# Reading a minibinder's interface with a DUF3299 protein

The starting design is a 93-residue minibinder that lays a four-stranded sheet against its target, a DUF3299 domain-containing protein from Bacteroidota.

Target sequence: MRKKIIILLIFCLAQNVVSQGFEAKNITWSDLKDVRFKKRLNIDVGMFFLYPTFGPKVTALDGQEIMIKGYTIPIDTEGTFVVSQYPMAMCFFCGKAGPESMMQLNFNKKQRFKTDEIHSFKGKFRLNPDNVNELNYILEEAILIN

Starting design: GLFIKQQGSWIFVHISVRLGKGKDYKLSEENLPEVLKVAAEALEKMKKVIEEIRREFKKRGAKAVVEQQEVLIREEDGQVVVHVFAALKIVKQ

Here is the predicted structure of the unmutated complex.
């Protein structure tokens, strides 16, 4: 019991949790700019990747239910989508924006979107500091709102 | 232009070609054959870029798998722009 209480308190304090309503917290792309990227060697692949250092504003959102609006971009045929701050021709994929302008969408059911559809999505926000197979911002159990 | 960006195991490739040489150039029935020819040429260039990427990663014991490709034709600042995109994923062999 004491270990569980200490772990919960440390987790809550480290998150700097702001009070949440029953609805997802509506966040903006400006909220996600509190991050820096550095190149580091990934030994498993033998290449340099950009790795994030998340700031306190972004860290406080980790694990929370959020809502975000953006341009929907399919990145594979297996149902992986990205919500982007910018349309595809002006986004990270064309070198005009940084990795903080994108969020990976993990849906429970197969979805179909055309490139650049503007939508709002709700889900559990997760930070990815080190898994090279995912983007750095992830929305788990994503649900299309509109 | 040609742009290649990596984030984690993802590689994104973008080829763009602006038509009209600095003049207004809108999509029309008359110019559609030229636009389609430019798109076909951009797709051939993309194929060559992808094969070069695959060869570079093969040297490192990895495979670059094409996960998505897309062609977008847009009017931007009074000119047609052909965009070709590819998303590749690095898979360790």
């Amino acid at each position: 019991m004491r270990k569980k209480i200490i772990i919960l308190l440390i987790f809550c304090l480290a998150q700097n949790v702001v009070s949440q309503g029953f609805e997802a917290k509506n966040i903006t792309w400006s909220d996600l700019k509190d991050v820096r990227f550095k190149k580091r060697l990934n030994i498993d692949v033998g290449m340099f990747f950009l790795y994030p250092t998340f700031g306190p504003k972004v860290t406080a959102l980790d694990g929370q239910e959020i809502m975000i609006k953006g341009y929907t971009i399919p990145i594979d045929t297996e149902g992986t989508f990205v919500v982007s701050q910018y349309p595809m021709a002006m986004c990270f994929f064309c070198g005009k924006a940084g990795p903080e302008s994108m969020m990976q969408l993990n849906f429970n059911k197969k979805q179909r979107f055309k490139t650049d559809e503007i939508h709002s999505f709700k889900g559990k926000f997760r930070l990815n500091p080190d898994n090279v197979n995912e983007l750095n911002y992830i929305l788990e159990e994503a649900i299309l709102i509109n | 232009g040609l742009f290649i960006k990596q984030q984690g195991s993802w590689i994104f490739v973008h080829i763009s070609v602006r038509l009209g040489k600095g003049k207004d150039y809108k999509l029309s029935e008359e110019n559609l054959p030229e636009v389609l020819k430019v798109a076909a040429e951009a797709l051939e260039k993309m194929k060559k870029v992808i094969e070069e990427i695959r060869r570079e990663f093969k040297k490192r014991g990895a495979k670059a798998v094409v996960e998505q490709q897309e062609v977008l034709i847009r009017e931007e600042d009074g000119q047609v722009v052909v965009h070709v995109f590819a998303a590749l994923k690095i898979v360790k062999q």

The sheet covers a largely nonpolar target surface that includes I75, M88, F92 and F93. The loop between the binder's first two strands reaches target V132, while its helix meets target M47. All structures and binding effects here are computed, with none measured.

Each mutant is built on the running best, initially the starting design, and every change is in the binder.

## The first hairpin and the sheet's edge

For G8L, the computed result is weaker binding. Binder G8 sits in the hairpin loop, grazing target F49 and V132, and the leucine mutant cannot be placed reliably. The turn may need glycine's small size or unusual backbone freedom.

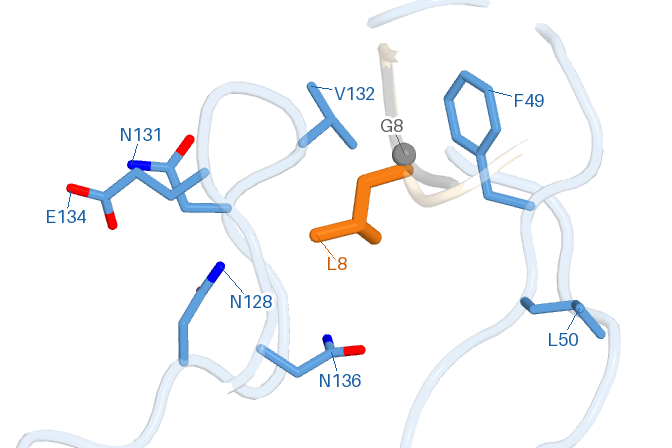
G8L near target F49 and V132, with the old residue gray, the new one orange and the target blue. Throughout, dashed lines are the polar contacts of just the one model drawn; the discussion ignores those that don't recur across predictions.

Next to the running best, G8D is predicted to bind far worse. Again, no dependable bound structure emerges. Since both a greasy and a charged replacement lose ground, the likely problem is giving up glycine.

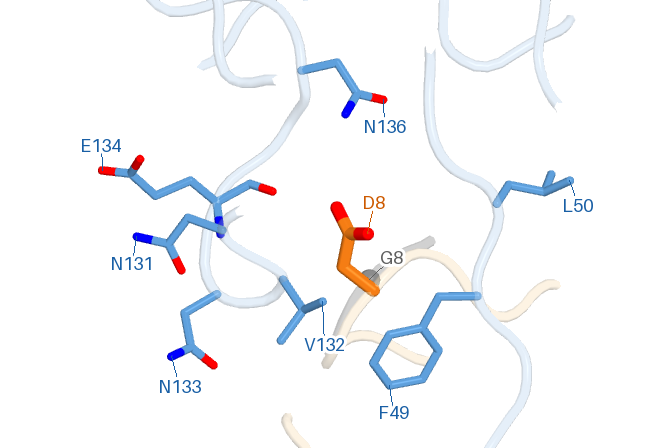
G8D, overlaid on the earlier design's pose, near target F49, V132 and E134.

Under F57Y+E67K, the modelled interface becomes much stronger. On the helix, tyrosine touches target M47 as phenylalanine did. On strand 3, lysine keeps the backbone hydrogen bond to target T77 and removes a negative charge beside target D76. Relieved repulsion is a plausible cause, although this pair cannot assign credit. Both changes enter the running best.

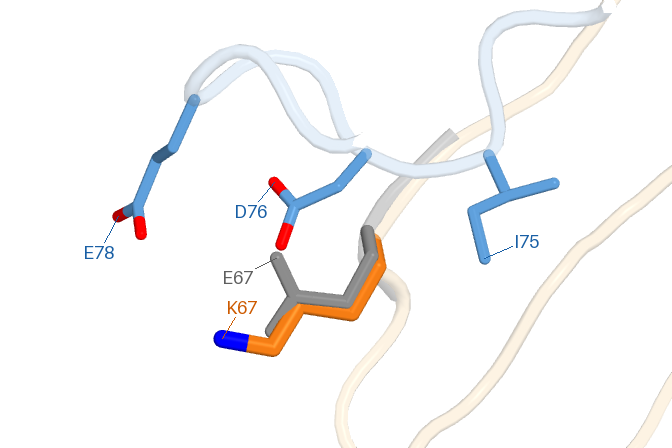
E67K beside target I75, D76 and E78.

With S9P+Q68Y, predicted affinity falls steeply. Binder S9 hydrogen-bonds to target V132 and N133; proline, lacking both a backbone NH and a hydroxyl, merely rests against them. Binder Q7 also loses its bond to target L50. On strand 3, tyrosine extends position 68's contact with target I75 to P74 and D76. The lost bonds may outweigh that extra contact.

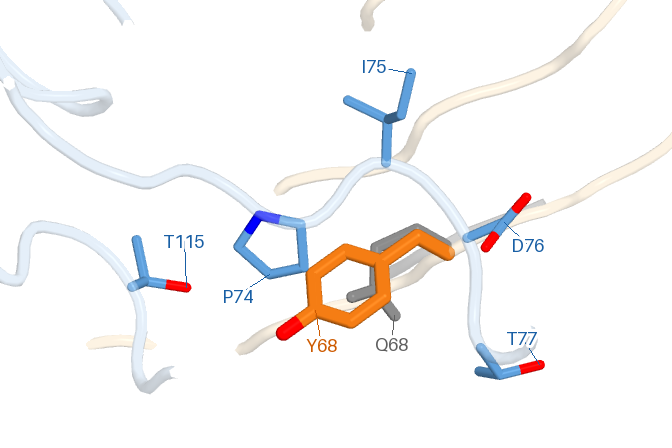
Q68Y with target P74, I75 and D76.

Computation gives Q7F+E70Y weaker binding. On strand 1, phenylalanine retains glutamine's contacts with target F92, P99 and L135, but cannot form its hydrogen bonds to target N136 and the L50 backbone. Tyrosine at 70 preserves glutamate's bond to target T115, so suspicion falls on position 7, without proof.

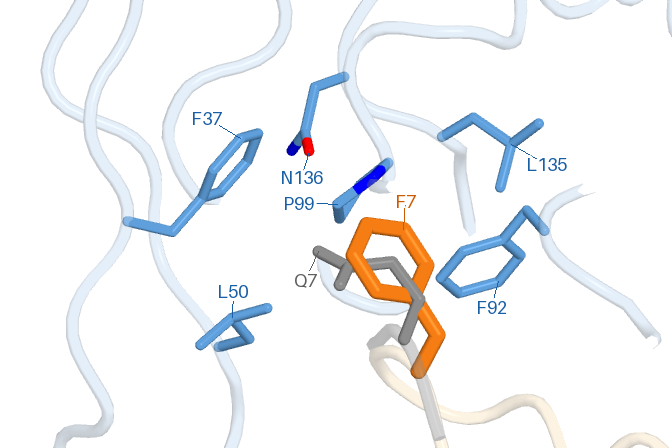
Q7F among target L50, F92, P99, L135 and N136.

## Around target I75 and M47

Compared with the running best, R60M+A87K is expected to bind worse. Methionine keeps the helix's contact with target M47. On strand 4, alanine touches target I75, whereas lysine also reaches target F93 and bonds to the P74 backbone. Binder F12 and Q68 lose touch with I75, however, and binder Q7 loses its bond to target L50, suggesting that the longer side chain crowds the interface.

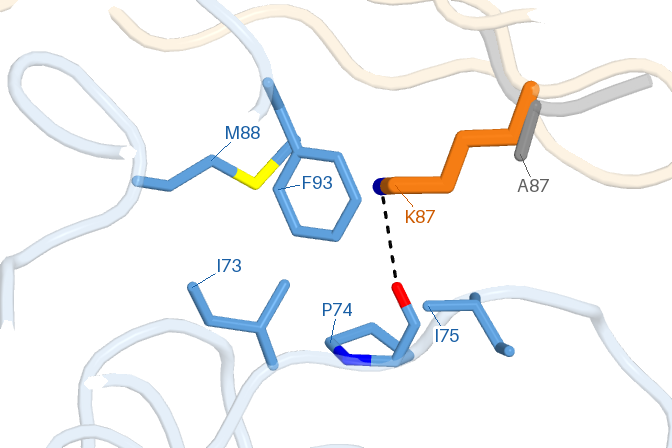
A87K with target P74, I75 and F93.

Under K67N, the interface is predicted to weaken. Asparagine still lies against target D76 and keeps the backbone bond to target T77. With those contacts intact, lysine's positive charge probably contributes something beside this acidic residue.

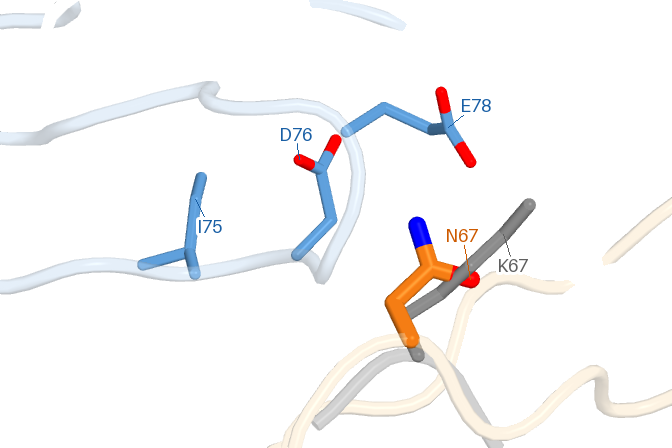
K67N beside target I75, D76 and E78.

Where A87L+I90V is made, computed affinity drops sharply. Leucine adds target F93 to alanine's I75 contact, while the shortened side chain at 90 trades target M47 for V45. Binder Q7 and S9 each lose a hydrogen bond, and binder F12 leaves I75. Bulk at 87 again looks disruptive, though neither change there is tested alone.

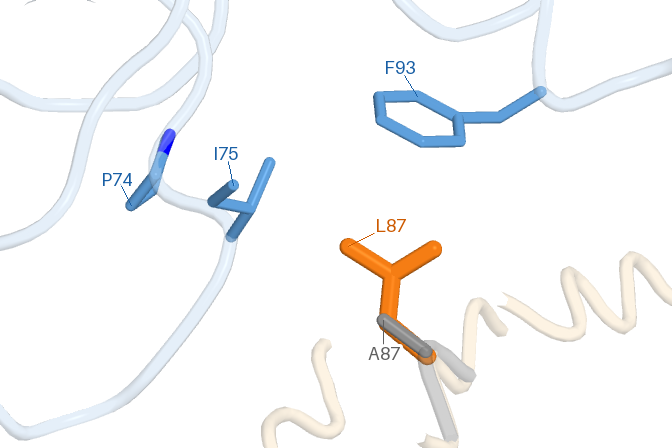
A87L with target P74, I75 and F93.

For Y57S+A62Q, computed binding is essentially unaltered, and the running best stays. Serine gives up tyrosine's contact with target M47. On strand 3, glutamine only brushes target V45 and M47, much as alanine brushed M47. An aromatic ring at 57 therefore seems dispensable.

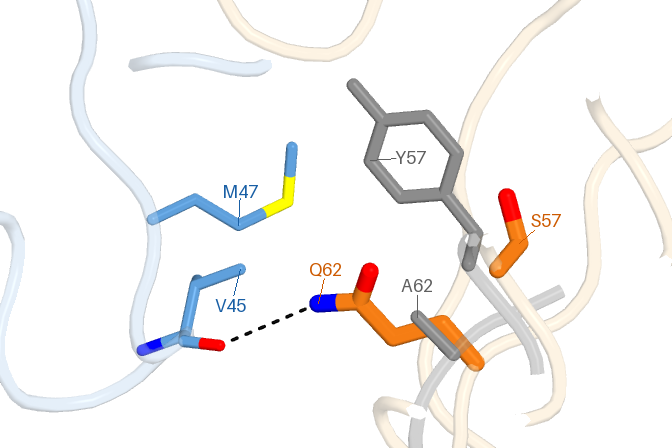
Y57S+A62Q near target V45 and M47.

A62L+Q68E is predicted to bind about as well as the running best and is not kept. Leucine turns alanine's glancing contact into packing against target V45 and M47, and glutamate touches target I75 as glutamine did. Both changes may be neutral, or better packing may offset an acid placed near target D76.

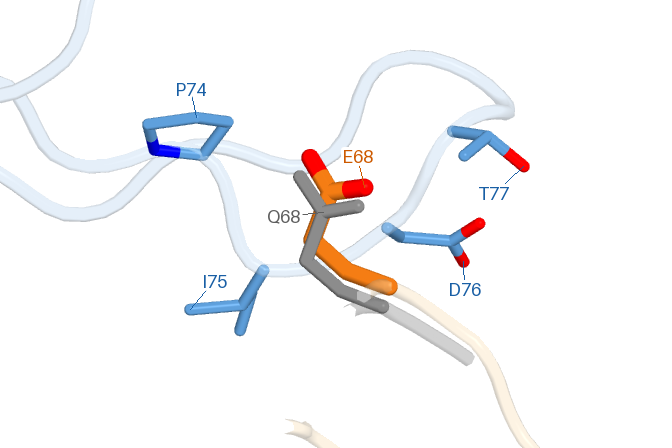
Q68E with target P74, I75 and D76.

## The loop and the charges along strand 3

Under G8I+K67Y, the modelled interface becomes far weaker. The mutant has no trustworthy placement, so its contacts cannot be read. It gives up both the loop glycine and the positive charge near target D76, and earlier single changes suggest that either could hurt.

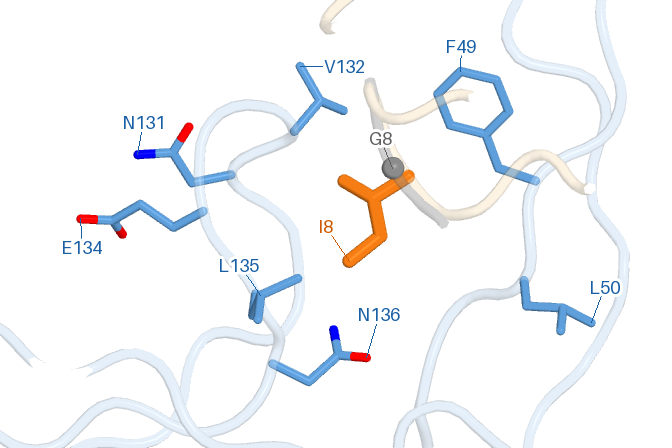
G8I near target F49, V132 and N136.

With E70A+R74Y, expected affinity plunges. Alanine loses glutamate's hydrogen bond to target T115, and tyrosine exchanges arginine's salt bridge with target D116 for contact with target A89. Binder Q7's bond to target L50 goes too. This end of strand 3 appears to need its polar pairings, though each change's share is unknown.

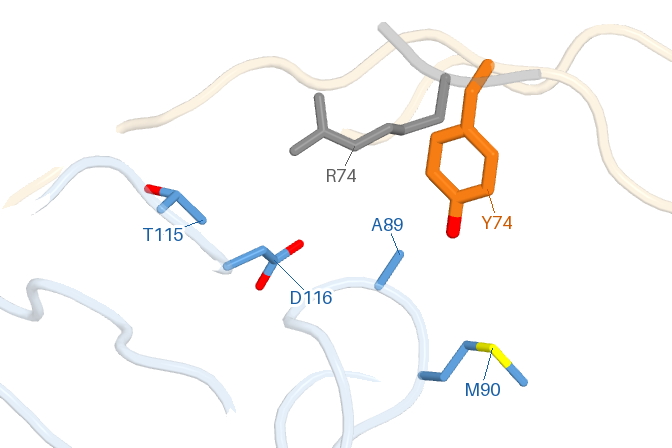
R74Y with target A89, T115 and D116.

The calculation for K67R shows roughly unchanged binding. Arginine keeps lysine's contacts and adds a salt bridge to target D76 and another hydrogen bond to target T77. These bring no clear benefit, perhaps because either positive side chain suffices. Lysine stays.

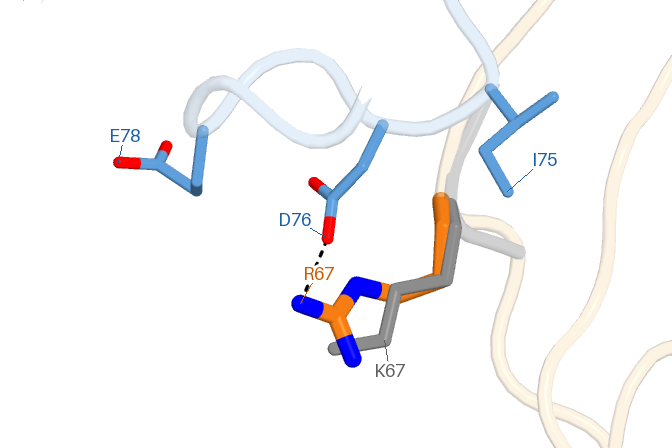
K67R beside target I75, D76 and E78.

## The sheet's face and target F92 to C94

Next to the running best, F3H+Q68Y is predicted to bind better. On strand 1, histidine gives up phenylalanine's contact with target C94 and only skims target F93. Tyrosine spreads across target P74, I75 and D76, where glutamine met just I75. That broader packing may explain the gain, which would implicate proline in the S9P+Q68Y result, but Q68Y is never isolated. Both changes carry forward.

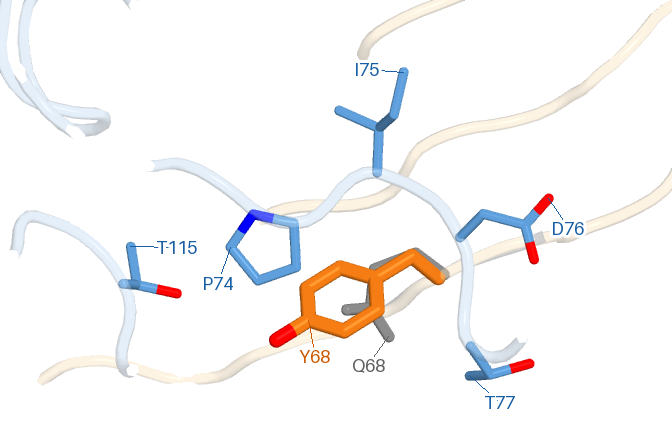
Q68Y with target P74, I75, D76 and T77.

Under Q7Y, the computed interface is about as strong as before, so glutamine remains. Tyrosine loses the hydrogen bonds to target L50 and N136 and the contact with L135, but keeps target P99 and adds F92 and M102. The new packing may repay the lost bonds.

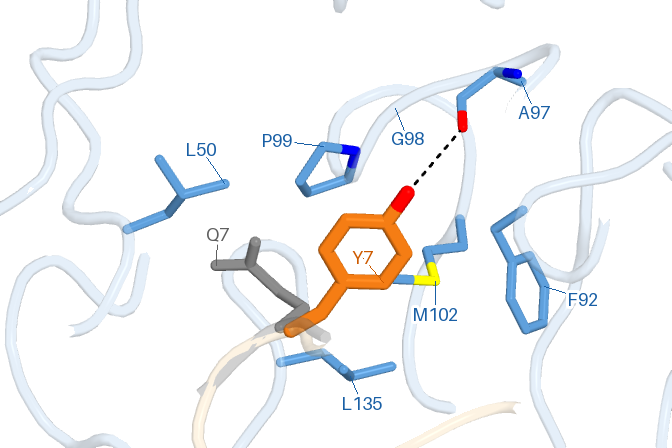
Q7Y among target L50, F92, P99 and M102.

Where H14L is made, predicted affinity climbs. In the running best, this strand 2 histidine makes only faint contact with target A89 and F93. Leucine settles against target M88 and C94, and binder F85 gains contact with target F93. A nonpolar side chain seems better suited to these sulfur-bearing neighbours, and H14L joins the running best.

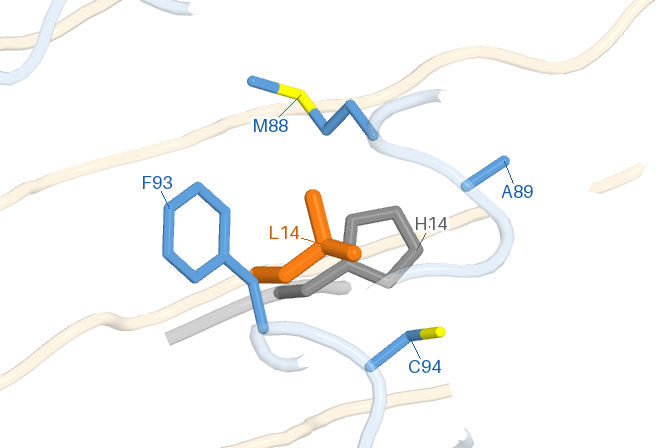
H14L with target M88, A89, F93 and C94.

For K5T+F12I, computed binding is weaker. On strand 1, threonine keeps target F92 and F93 but loses lysine's reach to G95. On strand 2, phenylalanine spans target I75, F92 and F93, while isoleucine retains only F93. Reduced coverage probably explains the loss, and neither change is kept.

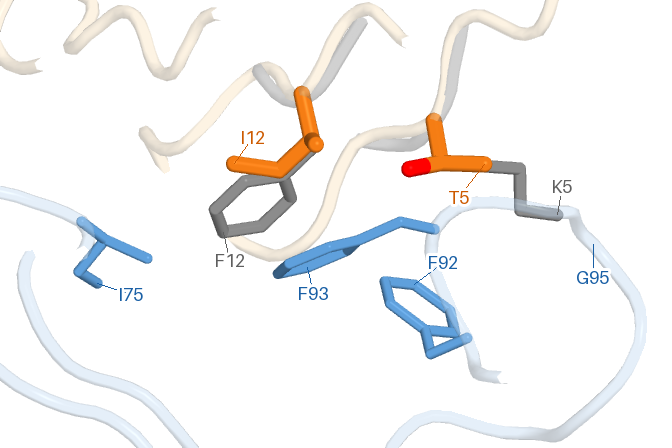
K5T+F12I with target I75, F92, F93 and G95.

## The whole interface

The best design overall carries F3H+H14L+F57Y+E67K+Q68Y. Its interface is modelled with confidence, and it is predicted to bind far better than the start.

Final design: GLHIKQQGSWIFVLISVRLGKGKDYKLSEENLPEVLKVAAEALEKMKKVIEEIRREYKKRGAKAVVKYQEVLIREEDGQVVVHVFAALKIVKQ

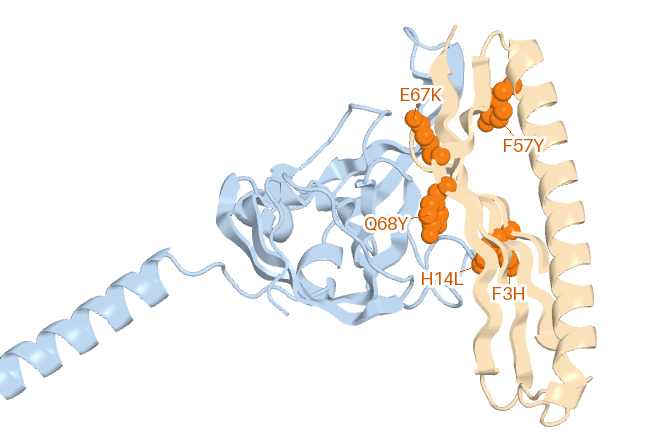
The final complex, with the target pale blue, the binder pale orange and side chains that differ from the start as orange spheres.

The predictions favor broad coverage of the target's nonpolar surface: binder L14 against target M88 and C94 and, judging from paired changes, aromatic rings at binder positions 12 and 68 around target I75, plus a long side chain at 5.

Around that core, they favor lysine or arginine at binder position 67 beside target D76, a hydrogen-bonding group at 70 for target T115, and arginine at 74 for target D116. The binder's hairpin does best with glycine at 8, serine at 9, and glutamine or tyrosine at 7, while positions 57 and 62 look tolerant.

They argue against replacing the loop glycine or removing the positive charge at 67. With less certainty about the individual changes, they also disfavor proline at 9, bulk at 87 and stripping the polar partners at 70 and 74.